Mutational analysis of a minibinder against a RimI-like acetylase

The target was the ribosomal protein S18 acetylase RimI-like enzyme from Armatimonas.

Target sequence: MTIRDARPDEAGRIYAITRSAFLEYASDVPPPSALFETEAEVVKELAAGNHHALLAERDGKALGCVRYELDRRGLHFFRLAVLPSARRQGVAKALLARLEEVGRAHEKSRLWCHVRPKVSRNVALYESVGYALNGEDVMVRNGFVIPVGVMEKWL

Starting binder sequence: STFAENVHMLRKYLVTFRAIRGYLGARGEKESVKILSKAIAELEDILGNRVGKLTEDEFEEYDSKFKEVLDEILDKHPKIGVNKEN

Folding the sequences together gives this model.
Amino acid sequence: MTIRDARPDEAGRIYAITRSAFLEYASDVPPPSALFETEAEVVKELAAGNHHALLAERDGKALGCVRYELDRRGLHFFRLAVLPSARRQGVAKALLARLEEVGRAHEKSRLWCHVRPKVSRNVALYESVGYALNGEDVMVRNGFVIPVGVMEKWL
Amino acid sequence: STFAENVHMLRKYLVTFRAIRGYLGARGEKESVKILSKAIAELEDILGNRVGKLTEDEFEEYDSKFKEVLDEILDKHPKIGVNKEN
């Protein structure tokens, strides 16, 4: 398994992996916001350099991906996506480990993400690699404001 | 981008700004409410009166303008996120 930077021209692939990974959660309350993004939006943000993506592969086949941005609050990652067929093979942990390397390379002392408060399937995973649930933010989604948890790791 | 995609982009800004304005207004954030109200009024005018006459370049200019407004607001209010949870 290899983890690498996705090129901006791979945005369609990043979109497809993300949608495939989150589609089974469409009945969550609230459903994941990943299901409401468009391919055009993903293309635009990656082409502009506002967002970056990591791709996990084996033998040229996608296993998962994650997107991130760098700002004054650290490395913010989102849409950590592992294909159903690639689960329980350490793909998410490998992507998270690579994000730490990226954060250190850009002199960030904090990695963080938002998690849905009633959908905690990944909280144990994040805790296993040193994240802690610490705080609550709000997320704006389709005209609604909902509470979200903050998971963070200090490097 | 298609015309439909560009109109959708502007509608997403409008819906997002209205939600943030309501949230911040309830919390007495007068400066941010003023900024958002100006952007909302402009978006309402564009979408109601001018959108059918906009060029692709004008859509891109508006996207950049409203992105800057959103970024300014999010910088002032770090507890607000937009569509980026795991």

All structures were computed models of the complex, and all binding outcomes were predictions drawn from them rather than measurements.

Round 1. When the binder took on G81E and V82W, its predicted engagement with the target was severely impaired. In the parent, here the starting design, strand residue Gly81 formed backbone hydrogen bonds with target Val138 and Val140, while Val82 only grazed target Met139 and Val140. The variant could not be placed reliably. The larger side chains may have disturbed the strand pairing, but their effects could not be separated.

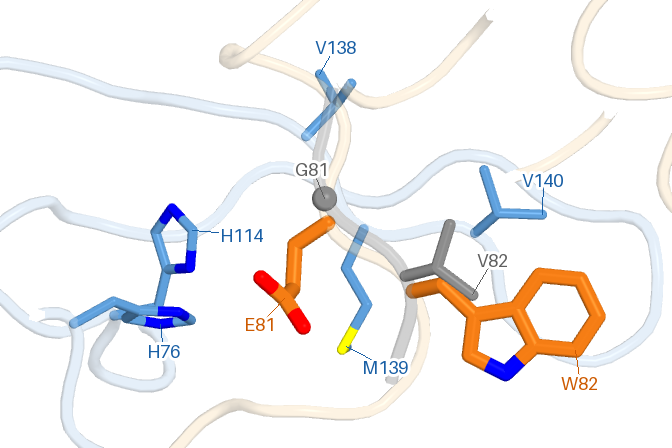
G81E and V82W near target His114 and Val138 to Val140, with old side chains gray, new ones orange and target residues blue. Each close-up shows one of several predicted models, with close polar atoms joined by dashes; only those that persist from model to model count as bonds in the text.

Round 2. The G81Y mutation was roughly neutral for predicted affinity and was not retained. Tyr81 preserved the strand pairing, hydrogen-bonded to target Arg73 and lay against target Trp112, His114, Asp137 and Met139. Binder Pro78, Ile80 and Lys84 meanwhile lost their respective contacts with target Arg73, Val138 and Phe78, which may have offset the gains.

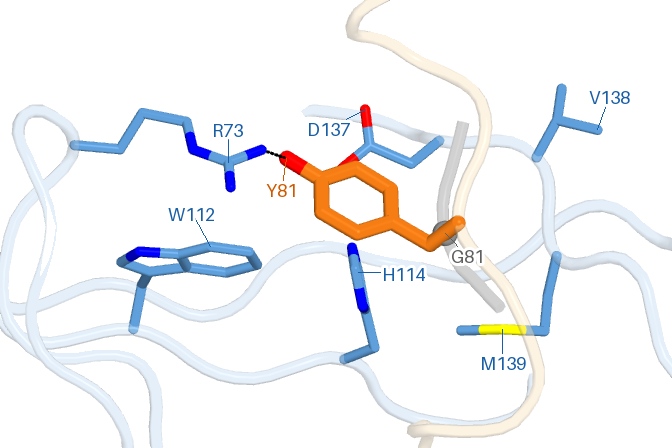
G81Y with target Arg73, Trp112, His114, Asp137 and Met139.

Round 3. The complex bearing P78W was predicted to be far looser than that of the parent. Pro78, in the loop before the binder's strand, had hydrogen-bonded through its backbone to target Arg73. No dependable pose emerged with tryptophan, suggesting that this loop needed the rigidity or compactness of proline.

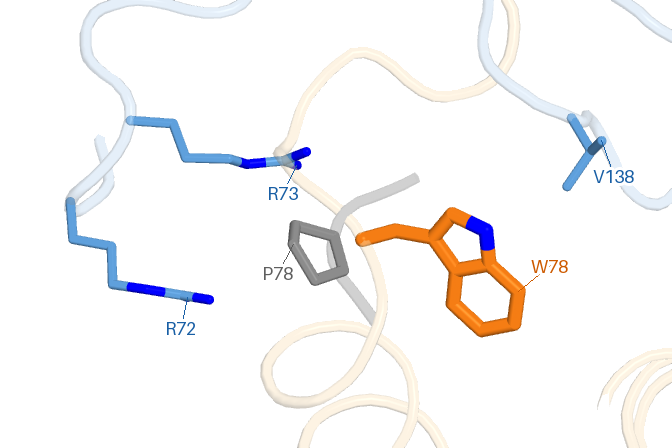
P78W overlaid on the parent's pose, with target Arg72, Arg73 and Val138.

Round 4. With A19V, the binder was expected to engage the target much more weakly. Ala19, in the binder's first helix, had rested against target Gly143, and the variant had no credible docking arrangement. Because glycine allows a very close approach, there may have been no room for a branched side chain.

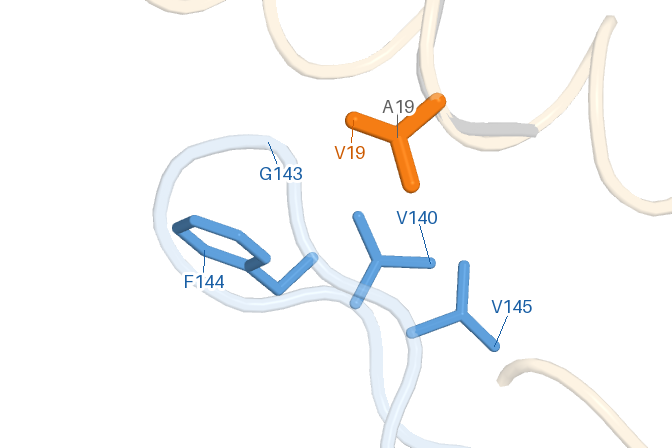
A19V overlaid on the parent's pose, with target Val140 and Gly143 to Val145.

Round 5. The E85H mutation reduced predicted affinity. In the binder's C-terminal tail, Glu85 had formed a salt bridge with target Arg141 and side-chain hydrogen bonds with target Ser33. His85 contacted target Pro32, Arg116 and Val148 and bonded to Ser33 through its own backbone, but lacked the bridge. The salt bridges from binder Lys12 and Asp63 to target Glu41 and Lys44 also disappeared. A largely neutral ring probably replaced the carboxylate poorly beside these arginines.

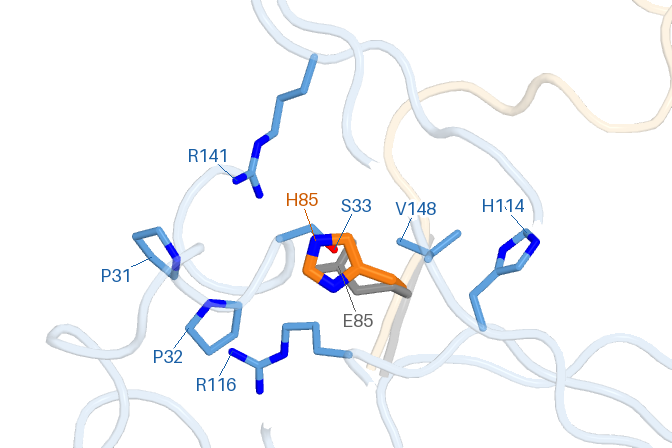
E85H with target Pro32, Ser33, Arg116, Arg141 and Val148.

Round 6. The complex bearing N86D was predicted to be tighter, and this variant became the parent. The binder's terminal Asn86 had touched target Phe78 and hydrogen-bonded to the backbone of target Arg79 and Leu80. Asp86 instead settled against target Cys113, Val115 and Tyr126, adding a hydrogen bond to Ser120 while keeping those to His114 and Tyr126. Binder Glu85 also gained a backbone bond with target Arg79. Carboxylates are strong hydrogen-bond acceptors, which plausibly suited the donors in this pocket.

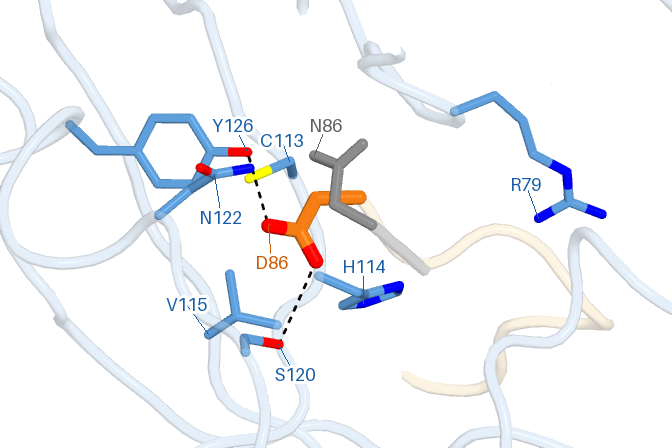
N86D with target Cys113, His114, Val115, Ser120 and Tyr126.

Round 7. When the binder acquired K79F and I80M, its modeled engagement deteriorated sharply. Loop residue Lys79 had lain against target Asp137 and paired with the backbone of target Val138, on which the binder's strand residue Ile80 also rested. The variant yielded no trustworthy pose, so the loss could not be traced to a particular contact or mutation.

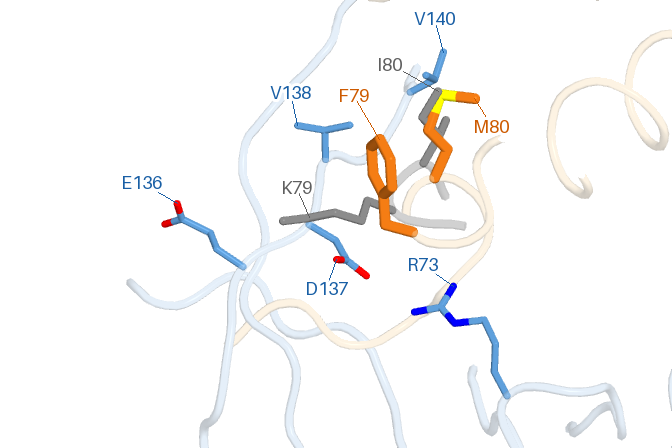
K79F and I80M overlaid on the parent's pose, with target Glu136, Asp137 and Val138.

Round 8. The K79M mutation lowered computed affinity. Met79 kept the backbone pairing with target Val138 but no longer touched target Asp137, and binder Asp86 switched a hydrogen bond from target Ser120 to Asn122. Methionine resembles lysine in length and flexibility, so the result suggested a role for positive charge beside the target's acidic Glu136 and Asp137.

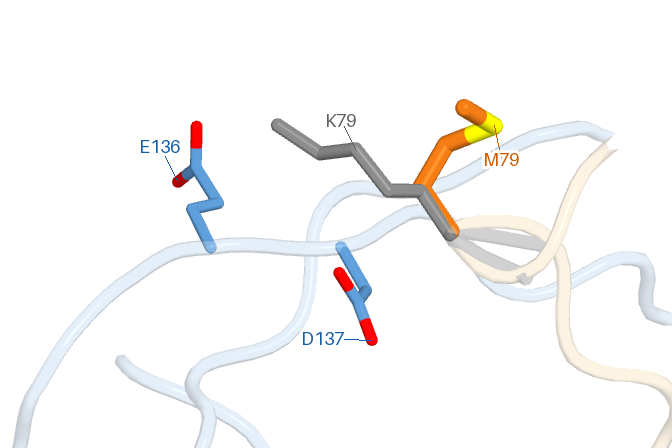
K79M with target Glu136 and Asp137.

Round 9. The complex carrying K12H and K79Y was modeled as looser than the parent's. In the binder's first helix, Lys12 had formed a salt bridge with target Glu41, whereas His12 found no lasting partner. Tyr79 maintained the contacts with target Asp137 and Val138, and binder Asp86 lost its bond to target Ser120. Each mutation removed a positive charge near an acidic target residue, and either could have contributed.

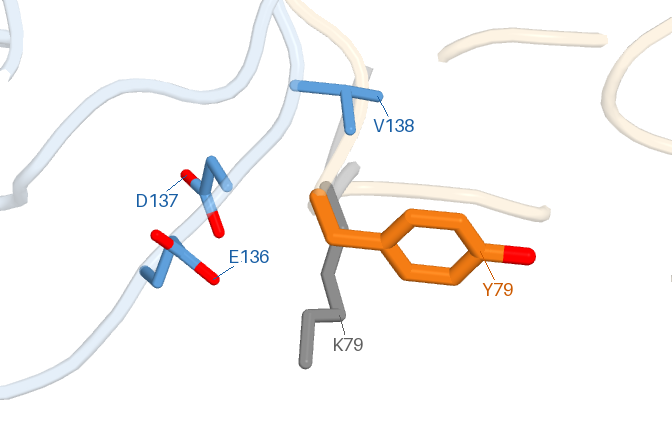
K79Y with target Glu136, Asp137 and Val138.

Round 10. With N83D, predicted engagement was enhanced, and the mutation was carried forward. Like the asparagine before it, tail residue Asp83 bonded through its backbone to target Ser33, Arg79 and Val140. Elsewhere, binder Asp86 exchanged target Ser120 for Asn122 as a partner. These contacts did not clearly explain the gain, although longer-range attraction to target Arg79 and Arg141 was a possible cause.

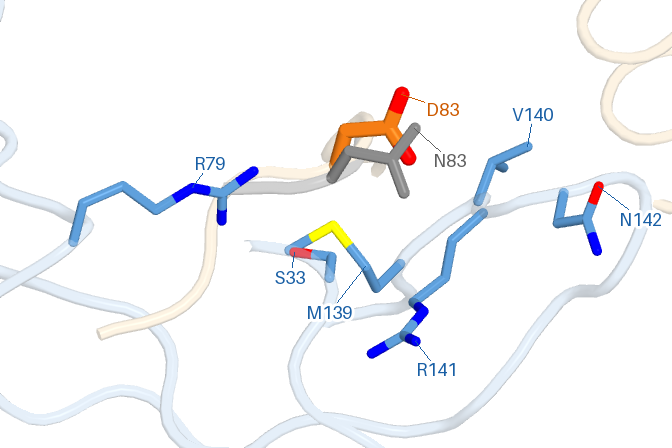
N83D with target Ser33, Arg79, Val140 and Arg141.

Round 11. The K79I mutation greatly reduced predicted affinity. Ile79 retained the contacts with target Asp137 and Val138, and binder Val15 parted from target Asn142, which hardly accounted for so large an effect. Loss of the positive charge again seemed relevant, perhaps compounded by a beta-branched side chain constraining the loop.

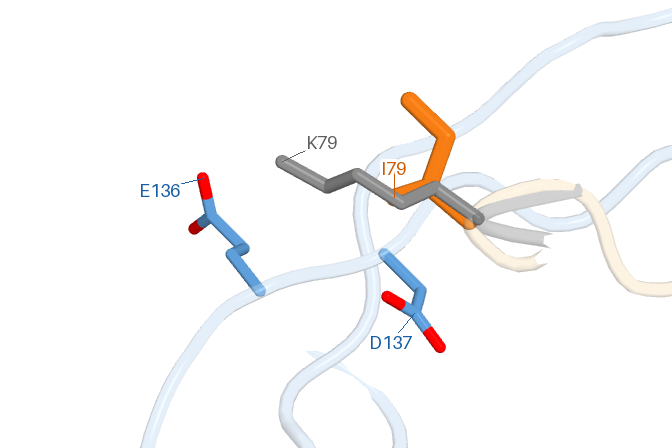
K79I with target Glu136 and Asp137.

Round 12. The complex bearing E5D was predicted to be about as tight as before, and the parent was kept. Glu5, early in the binder's first helix, had only brushed target Ala40. Asp5 sat against it more fully, and binder His8 gained a hydrogen bond to target Glu41. These additions apparently mattered little when one acid replaced another.

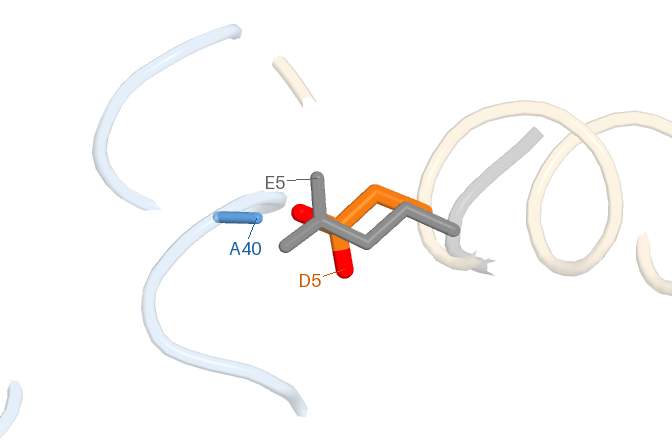
E5D with target Ala40.

Round 13. When the binder took on G81L, its expected engagement fell steeply. Leu81 kept the strand pairing and contacted target Asp137 and Met139, but the binder shifted. Its Asp86 gained bonds to target Ser33 and Arg116, while its Asp63 and Asp75 lost salt bridges to target Lys44 and Arg72, and its Ile80 left target Val138. Since tyrosine had been tolerated in an earlier parent, leucine's branched shape was a likelier cause than size alone.

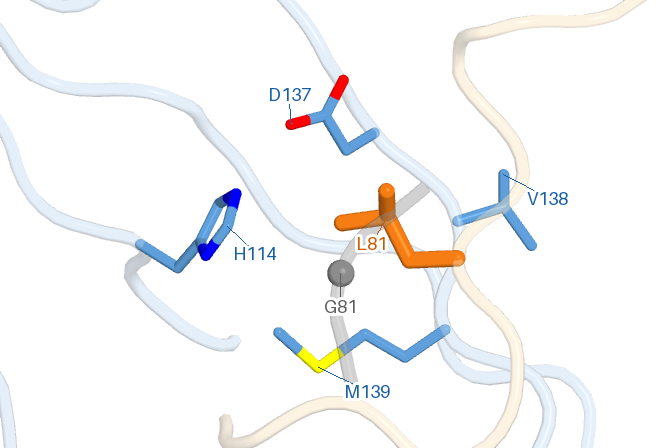
G81L with target His114, Asp137, Val138 and Met139.

Round 14. Together, V15L and G81A enhanced predicted affinity, and both entered the parent. In the binder's first helix, Val15 had rested on target Asn142, whereas Leu15 only skimmed target Gly143. Ala81 maintained the pairing with target Val138 and Val140. Binder Glu85 gained contact with target Met139, and binder Lys84 lost its hydrogen bond to target His51. Alanine may have steadied the strand by restricting backbone flexibility, but neither mutation was tested alone.

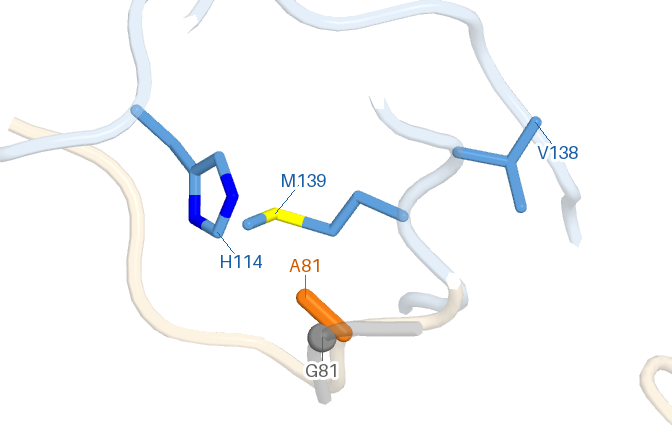
G81A with target His114, Val138 and Met139.

Round 15. The complex with the reversion D86N was computed to be looser than the parent's. Asn86 returned to target Phe78 and the backbone of Arg79 and Leu80, giving up target Cys113, Val115 and Asn122. Added contacts, including binder Lys84 with target His51 and binder Glu85 with target Arg141, did not compensate. The residues are almost identical in shape, so this result, like round 6, pointed to a preference for the carboxylate.

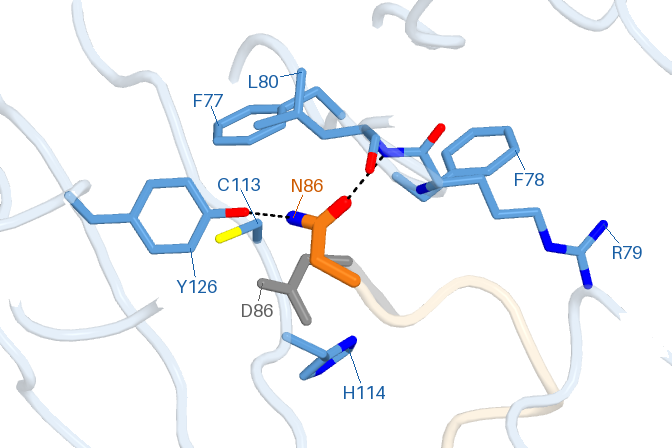
D86N with target Phe78, Arg79, Leu80, Cys113 and Tyr126.

Round 16. With D86I, the binder's predicted engagement was strongly impaired. Ile86 made only backbone bonds, to target Arg79 and His114, and lacked aspartate's hydrogen bonds to target Asn122 and Tyr126. Binder Asp83 and Glu85 also lost their bonds to target Ser33. A hydrocarbon side chain could not satisfy the pocket's polar groups, which probably unsettled the adjoining tail.

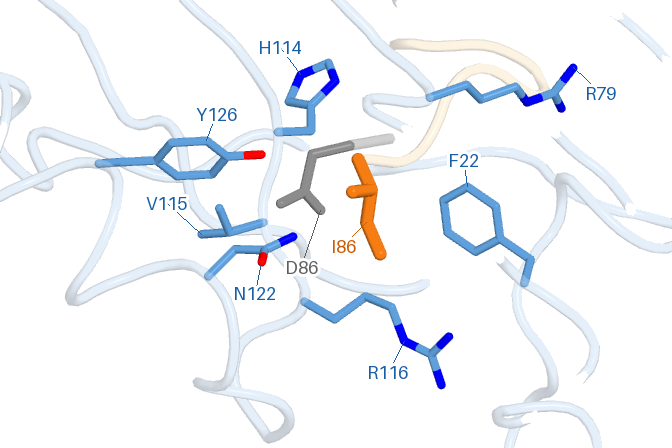
D86I with target Arg79, His114, Asn122 and Tyr126.

Round 17. The E85K mutation caused a large drop in predicted affinity. In the parent, Glu85 formed salt bridges with target Arg79, Arg116 and Arg141. Lys85 lay instead against target His51, Phe78 and Arg79, close to that arginine's like charge. Binder Lys84 picked up target Asp71 and Met139, while binder Lys12, Asp63 and Ile80 lost their partners. Charge reversal probably drove the side chain from its site and rearranged the wider interface.

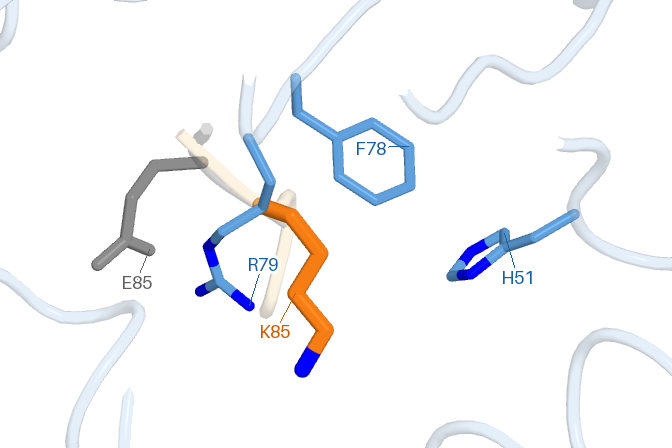
E85K with target His51, Phe78 and Arg79, with the parent overlaid on the variant's pose.

The best design was that of round 14, carrying V15L, G81A, N83D and N86D. It was predicted to bind far better than the starting design, and its interface was modeled with confidence.

Final binder sequence: STFAENVHMLRKYLLTFRAIRGYLGARGEKESVKILSKAIAELEDILGNRVGKLTEDEFEEYDSKFKEVLDEILDKHPKIAVDKED

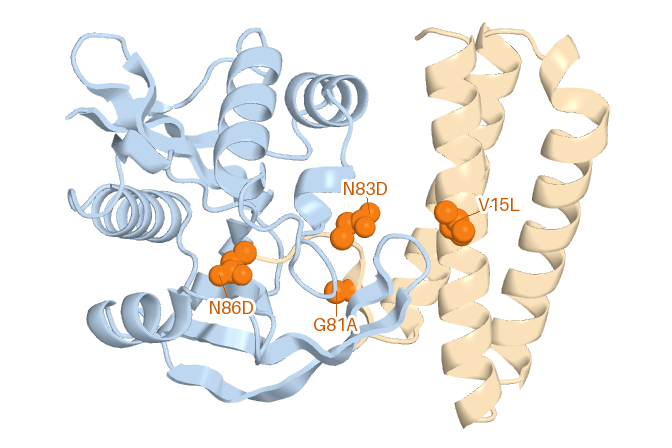
The final complex, with the target pale blue, the binder pale orange and side chains that differ from the start as orange spheres.

Overall, the predictions favored a short binder strand paired with target Val138 and Val140, followed by an acid-rich tail. That tail placed Asp83 near target Arg79, Glu85 among target Arg79, Arg116 and Arg141, and Asp86 against target Asn122 and Tyr126. Lysine was preferred at binder position 79, beside target Glu136 and Asp137, and alanine at 81 was favored in combination with leucine at 15. Binder Lys12, Asp63 and Lys84 supplied salt bridges to target Glu41, Lys44 and Glu69, while binder Ile20, Tyr23 and Ile80 covered target Val138, Val140 and Val145, although none of these was varied alone.

The predictions argued against removing the carboxylate at binder position 85 or 86, making Lys79 hydrophobic, or putting bulkier residues in place of Ala19 or Pro78. In the binder's strand, they tolerated Tyr81 but disfavored Leu81 and the combination of Glu81 with Trp82. Matching local charge and preserving the fit of the strand appeared to matter more than adding contacts.